# Substitutions in a minibinder against a Mobiluncus Phd/YefM antitoxin

The target was a Phd/YefM family antitoxin from a type II toxin-antitoxin system of Mobiluncus.

Target sequence, possibly a single domain of the protein: MNFYTARELRNTPKELWKDLEDDGMAVITKNGKPAALMFKVDGRTLEETAWAVRQVRFNETLRKMRVRAESMGFMTDEEIEAEIAAAREEMHDAA

Starting minibinder sequence: PSEKVKKYMPKFKELVQKYIKNPREGIEELNKFLQKIFEEGKENEEVGRFFAKAQQLVQAVIKAM

The predicted pose of the binder on its target:
Amino acid sequence: MNFYTARELRNTPKELWKDLEDDGMAVITKNGKPAALMFKVDGRTLEETAWAVRQVRFNETLRKMRVRAESMGFMTDEEIEAEIAAAREEMHDAA
Amino acid sequence: PSEKVKKYMPKFKELVQKYIKNPREGIEELNKFLQKIFEEGKENEEVGRFFAKAQQLVQAVIKAM
């Protein structure tokens, strides 16, 4: 996987496109840190690639939020079950 | 619960149901909503408690799928 600065992206785009074609991926850096990830796609793979990335991002959001939620200590199992039951419009425990 | 939390609960349930029906279509809206209430929960404790509940419910839904 090849790394490019924002300046290199602007000034040497031919090499970036060749690496995308050859390796399928390239990383753009800012201040020596990863900032963007580029994928080679075509008409068929674009949707599936985007879906995979959205899933990864969604799971990362949930992980970050779970850590904070646990540090706050706000929900018990009983509270979770009550909310699920309320969402089903039945207050009965189906289990 | 505050009036804001009472407003958020129906919207949250709608977004979860949309995600269950069609994850590819619903994931972006649900993710944006969760991010919104997460940021608000930093400054509003009642929204923070709602966020913790919402996050746990989403996890339970994903496990059930």

All structures and binding effects described here were predicted by a model rather than measured, and experiments might show something different.

## Variant 1: N31→Y

The starting design served as the first reference, meaning the best design so far. In its helix 2, N31 lay against target F58 and hydrogen-bonded to target T61. With tyrosine in this place, the variant scored below the reference and was set aside.

The binder could no longer be placed reliably on the target, so the tyrosine's contacts were unknown. Its large ring may not have fitted where a compact amide had supplied both packing and a hydrogen bond.

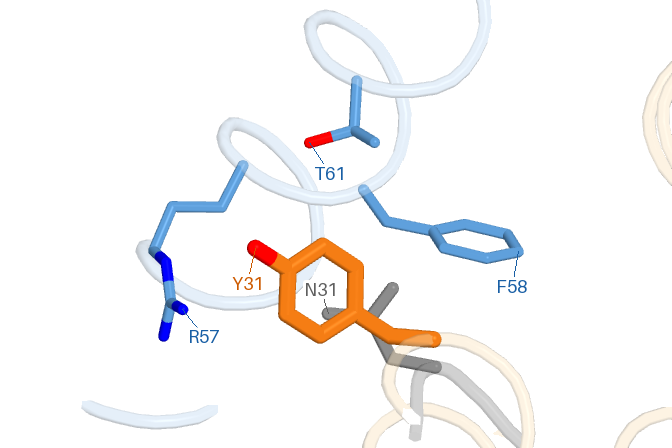
Binder N31→Y, with the old side chain in gray, the new one in orange, and target R57, F58 and T61 in blue. Throughout, dashed lines are the polar contacts of just the one model drawn; the text counts only contacts that most of the models share.

## Variant 2: L57→R

Binder L57, in helix 3, rested against the acidic target residue E83. Replacing it with arginine was predicted to stabilize the complex greatly, and this variant became the reference.

The arginine formed salt bridges with target E83 and E90. Elsewhere, binder Q35, Q56 and A60 gained packing against target T61, E83 and I84, respectively, while binder E28 and A52 lost theirs against target R54 and A69. Charge complementarity was the likely source of the gain: leucine offered nothing to a carboxylate, whereas a long, positive side chain could reach both glutamates.

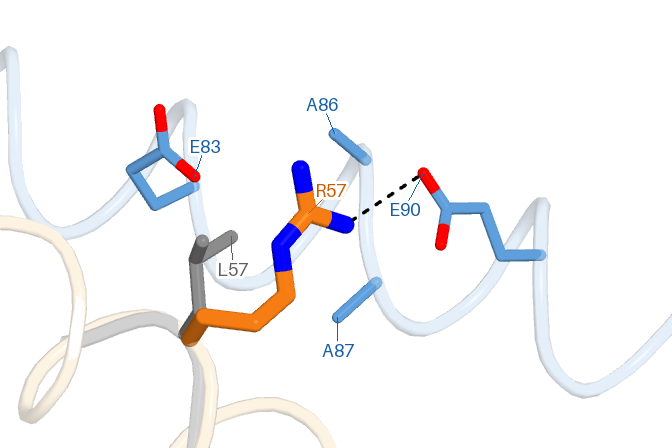
Binder L57→R near target E83, A86, A87 and E90, with the old binder superimposed on the new pose.

## Variant 3: K53→M

Methionine replaced K53, a residue in binder helix 3 that had no consistent target partner in the reference. The substitution was predicted to destabilize the complex and was not kept.

Methionine found no lasting partner either, but the binder shifted, and its Q35, R49 and Q56 lost their packing against target F74, E83 and T61 between them. The lysine's charge may have helped orient helix 3 near the target's acidic residues, although no direct contact established this.

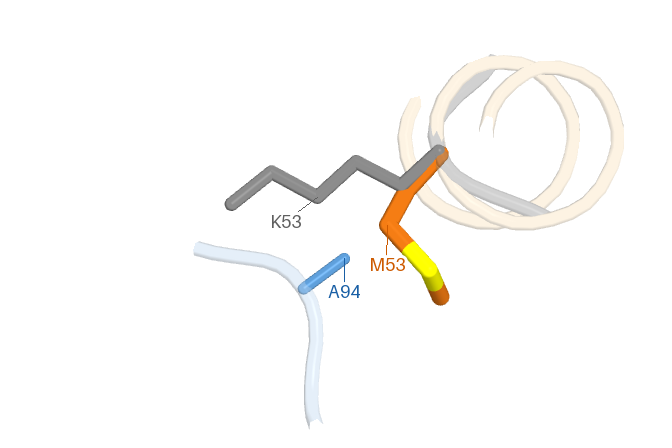
Binder K53→M and target A94, with the old binder overlaid on the new pose.

## Variant 4: L30→S

In binder helix 2, L30 sat against the ring of target F58. A serine here scored far below the reference, so leucine stayed.

No dependable binding geometry emerged for this variant. Serine is small, polar and less favorable in a helix, so it probably removed hydrophobic cover from target F58 and may also have weakened the binder's own fold.

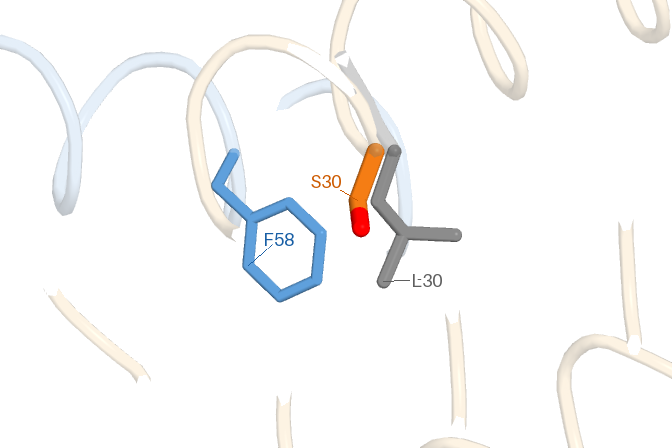
Binder L30→S beside target F58.

## Variant 5: Y19→F

Y19 reached target F58 from binder helix 1, and changing it to phenylalanine removed only the hydroxyl group. The variant scored below the reference and was dropped.

The new ring still lay against target F58, so the contacts did not explain the loss. The hydroxyl might have mattered to solvation or to the binder's internal structure.

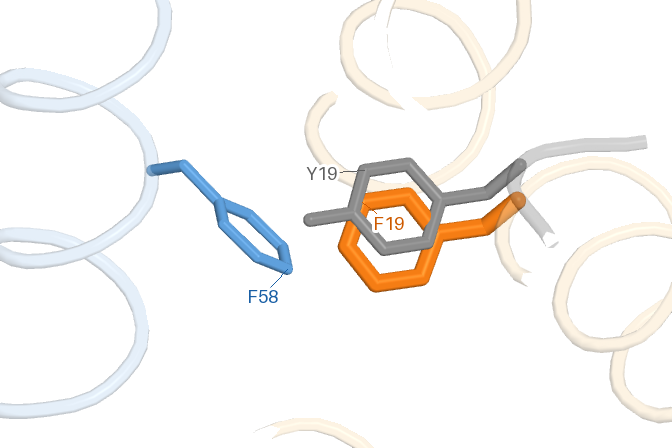
Binder Y19→F next to target F58.

## Variant 6: F51→A

F51, in binder helix 3, was in contact with target M65 and R68. Shortening it to alanine was predicted to stabilize the complex, and the substitution joined L57→R in the reference.

Alanine only grazed target M65. However, binder I20 now met target E90 and A94, and binder E45 met target F74, while binder A64 lost contact with target R88. Removing the bulky ring plausibly let the two proteins settle together better at other sites, outweighing the local packing that was given up.

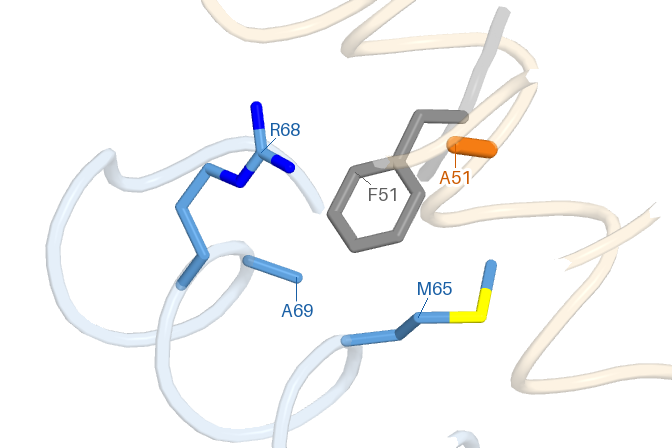
Binder F51→A with target M65, R68 and A69.

## Variant 7: Q35→E

Binder Q35, in helix 2, both touched target T61 and hydrogen-bonded to it. Glutamate, similar in shape but negatively charged, scored about level with the reference and was not adopted.

It retained the packing against target T61 without the hydrogen bond. That bond apparently contributed little, perhaps because water could satisfy the same groups.

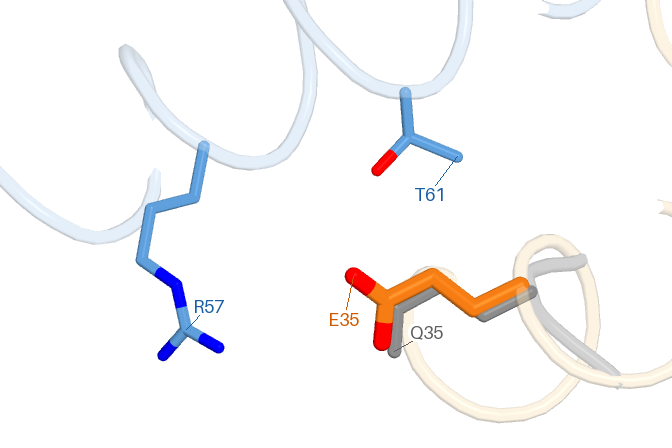
Binder Q35→E near target R57 and T61.

## Variant 8: M65→I

The binder's own M65, in a loop at its C terminus, leaned on target M91. Exchanging it for isoleucine left the predicted stability essentially unchanged, and the reference stood.

Isoleucine contacted target M91 as well, suggesting that either hydrophobic shape could serve at this end of the chain.

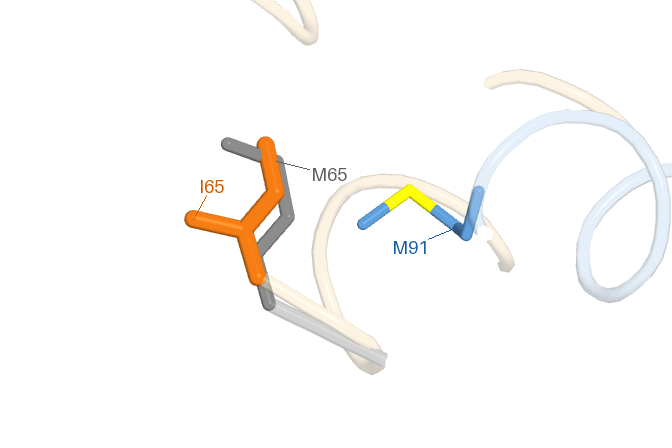
Binder M65→I beside target M91.

## Variant 9: Q55→I

Isoleucine was placed at binder position 55 in helix 3, where glutamine had lain against target L62, M65 and R66. This was predicted to destabilize the complex, so glutamine was retained.

Isoleucine touched the same target residues, and binder Q59 even gained packing and a hydrogen bond with target R66. The contacts therefore gave no clear reason for the loss. One possibility was that a nonpolar group made a poorer neighbor for the charged end of that arginine.

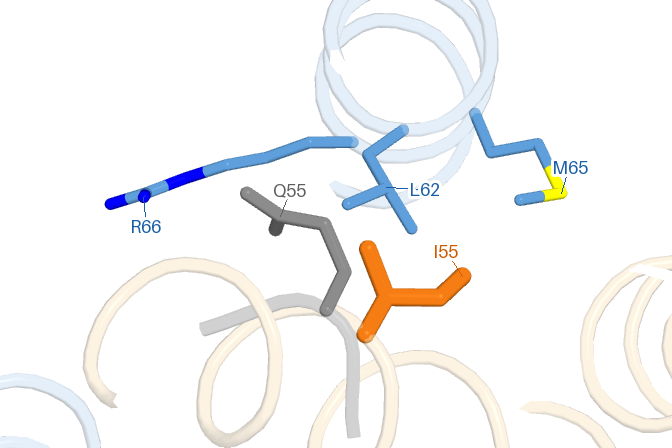
Binder Q55→I among target L62, M65 and R66.

## Variant 10: Q17→K

In binder helix 1, Q17 made a hydrogen bond to the backbone of target E90. The lysine variant scored neither clearly above nor clearly below the reference and was not carried forward.

Lysine made only marginal contact with target E90 and formed no salt bridge. A loose electrostatic attraction may have offset the lost hydrogen bond, or neither interaction mattered much.

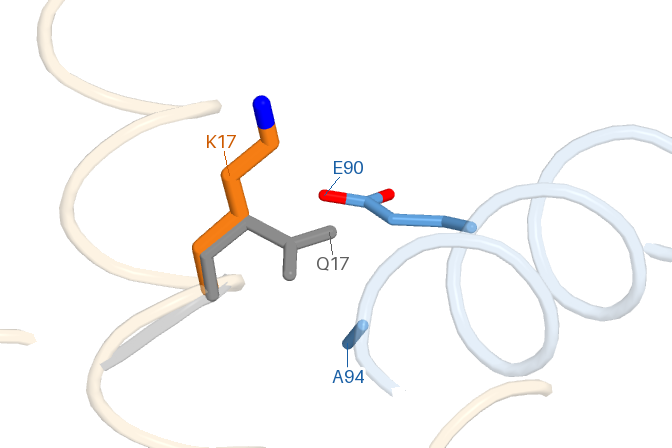
Binder Q17→K with target E90 and A94.

## Variant 11: F38→L

F38, in binder helix 2, lay across target K64, M65 and R68, with a backbone hydrogen bond to R68. Substituting leucine had little effect on predicted stability, and phenylalanine remained in the reference.

Leucine kept the packing against target M65 and R68 but lost the other interactions. Hydrophobic contact with those residues thus seemed sufficient, with no need for an aromatic ring.

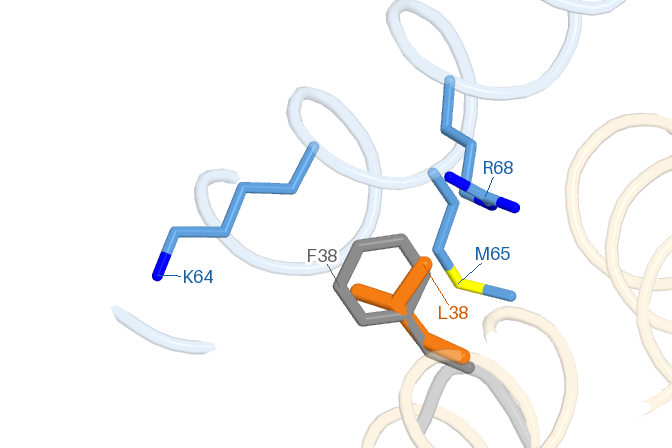
Binder F38→L alongside target K64, M65 and R68.

## Variant 12: Q56→A

Binder Q56, in helix 3, touched target M75, I80 and E83. With alanine there, the variant scored above the reference and took its place, now carrying L57→R, F51→A and Q56→A.

Alanine retained only the contact with target E83, while binder A52 regained its packing against target A69. As at position 51, a smaller side chain may have allowed a closer fit nearby. Alanine's strong preference for helices could also have helped.

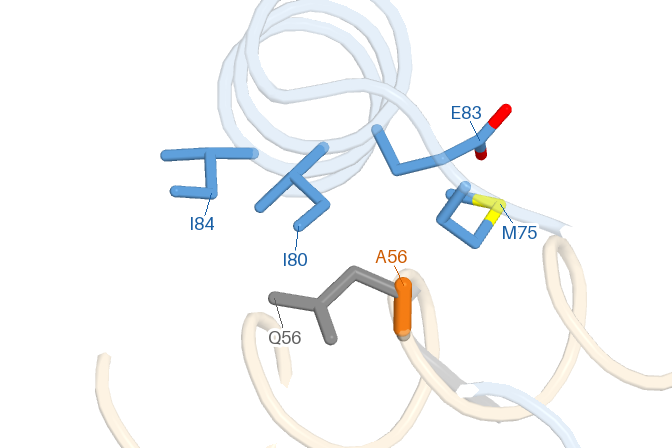
Binder Q56→A with target M75, I80, E83 and I84.

## Variant 13: A64→G

Near the end of binder helix 3, A64 rested on target M91. Removing its methyl group to give glycine produced about the same score as the reference, which kept alanine.

Glycine scarcely reached target M91, and binder Q17 lost a hydrogen bond to target E90 and its contact with target A94. These interactions appeared to carry little weight.

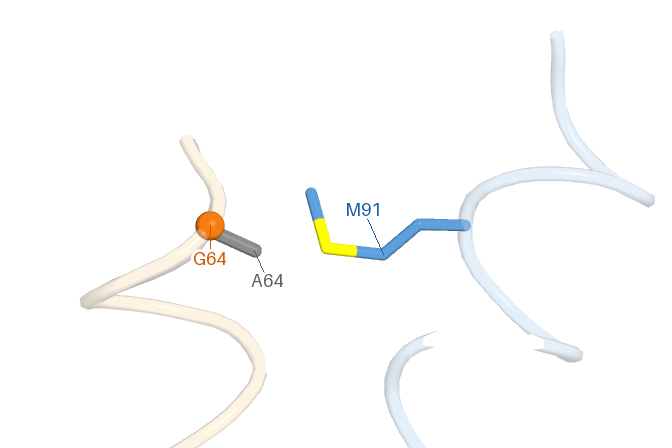
Binder A64→G next to target M91.

## Variant 14: Q55→M

Binder Q55 in helix 3, still against target L62, M65 and R66, was changed to methionine. The result scored below the reference and was discarded.

Methionine preserved those contacts. Binder F38 gained a backbone hydrogen bond to target R68, but binder K42 also came up against that arginine, bringing like charges together, and binder Q17 lost its interactions with target E90 and A94. These changes may have contributed. Since both branched isoleucine and flexible methionine fared worse than glutamine, however, lost polarity was the simpler shared explanation.

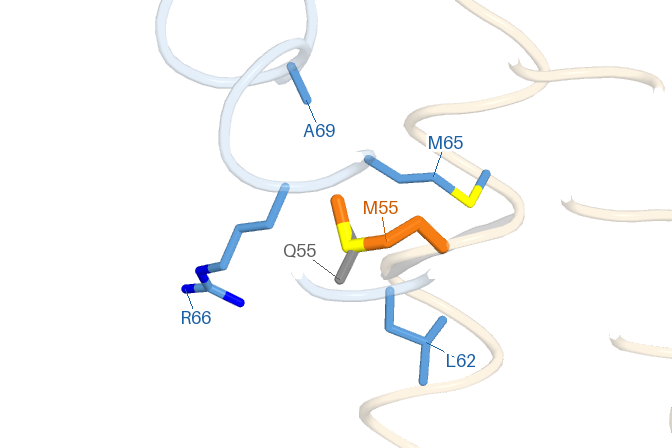
Binder Q55→M near target L62, M65, R66 and A69.

## Variant 15: Q55→D

Aspartate next replaced the same helix 3 glutamine, the binder's contact with target L62, M65 and R66. The complex was predicted to be about as stable as before, so the reference did not change.

Aspartate touched target M65 and R66 and formed a salt bridge with the latter, but did not reach target L62. Binder Q17 also lost a hydrogen bond to target E90, and binder A52 parted from target A69. The salt bridge may have balanced these losses. Taken together, the substitutions at position 55 suggested a preference for a polar side chain beside target R66.

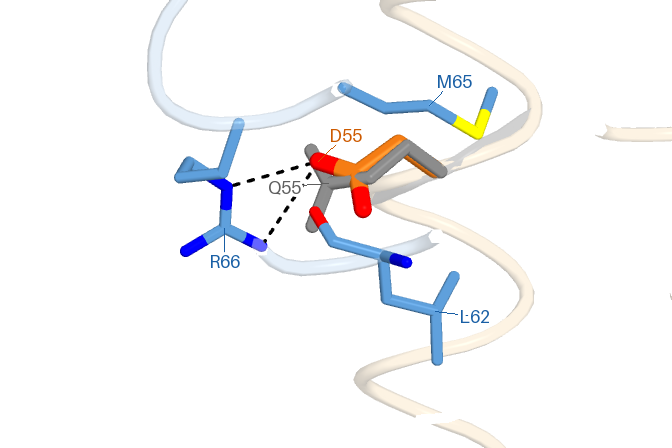
Binder Q55→D with target L62, M65 and R66.

## Variant 16: V58→M

V58, in binder helix 3, nestled against target F58 and L62. Methionine at this position scored on a par with the reference and was not retained.

It kept both partners. Binder Q17 gained a hydrogen bond to the backbone of target A94, while binder Q55 and Q59 lost contact with target L62. The site seemed to accept a longer hydrophobic side chain through adjustments that brought no net benefit.

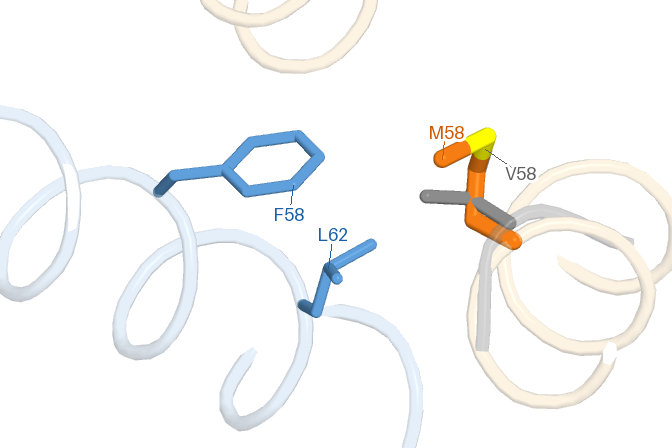
Binder V58→M beside target F58 and L62.

## The final design

The best design overall was variant 12, which combined L57→R, F51→A and Q56→A, all in helix 3. It scored far above the starting design, and its interface was predicted with confidence.

Final sequence: PSEKVKKYMPKFKELVQKYIKNPREGIEELNKFLQKIFEEGKENEEVGRFAAKAQARVQAVIKAM

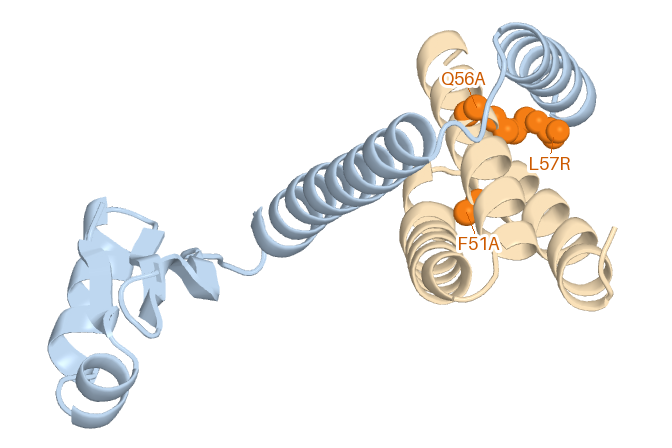
The whole final complex, with the target in pale blue, the binder in pale orange, and the side chains that differ from the start as orange spheres.

## What this target wants from a binder

The predictions favored a positive side chain facing target E83 and E90. Arginine at binder position 57 bridged both and gave the largest gain. Placement seemed to matter, since lysine at binder position 17, also near target E90, added nothing.

They also favored preserving the binder residues around target F58: tyrosine at 19, hydrophobic leucine at 30, and compact asparagine at 31, which also bonded to target T61. Binder I27, L34, V58 and I62 completed this cluster. Nearby, binder P23, R24 and I27 covered target W51, and binder R24 and E28 formed salt bridges with target E48 and R54, although no variant tested these particular contacts.

Along binder helix 3, the predictions preferred small alanines at 51 and 56, lysine over methionine at 53, and polar glutamine or aspartate at 55 beside target R66. Binder positions 38, 58 and 65 each tolerated another hydrophobic residue.

The changes to avoid, by the same predictions, were a small polar residue at binder position 30 above all, along with a bulky ring at 31, loss of the hydroxyl at 19, and nonpolar replacements at 53 or 55.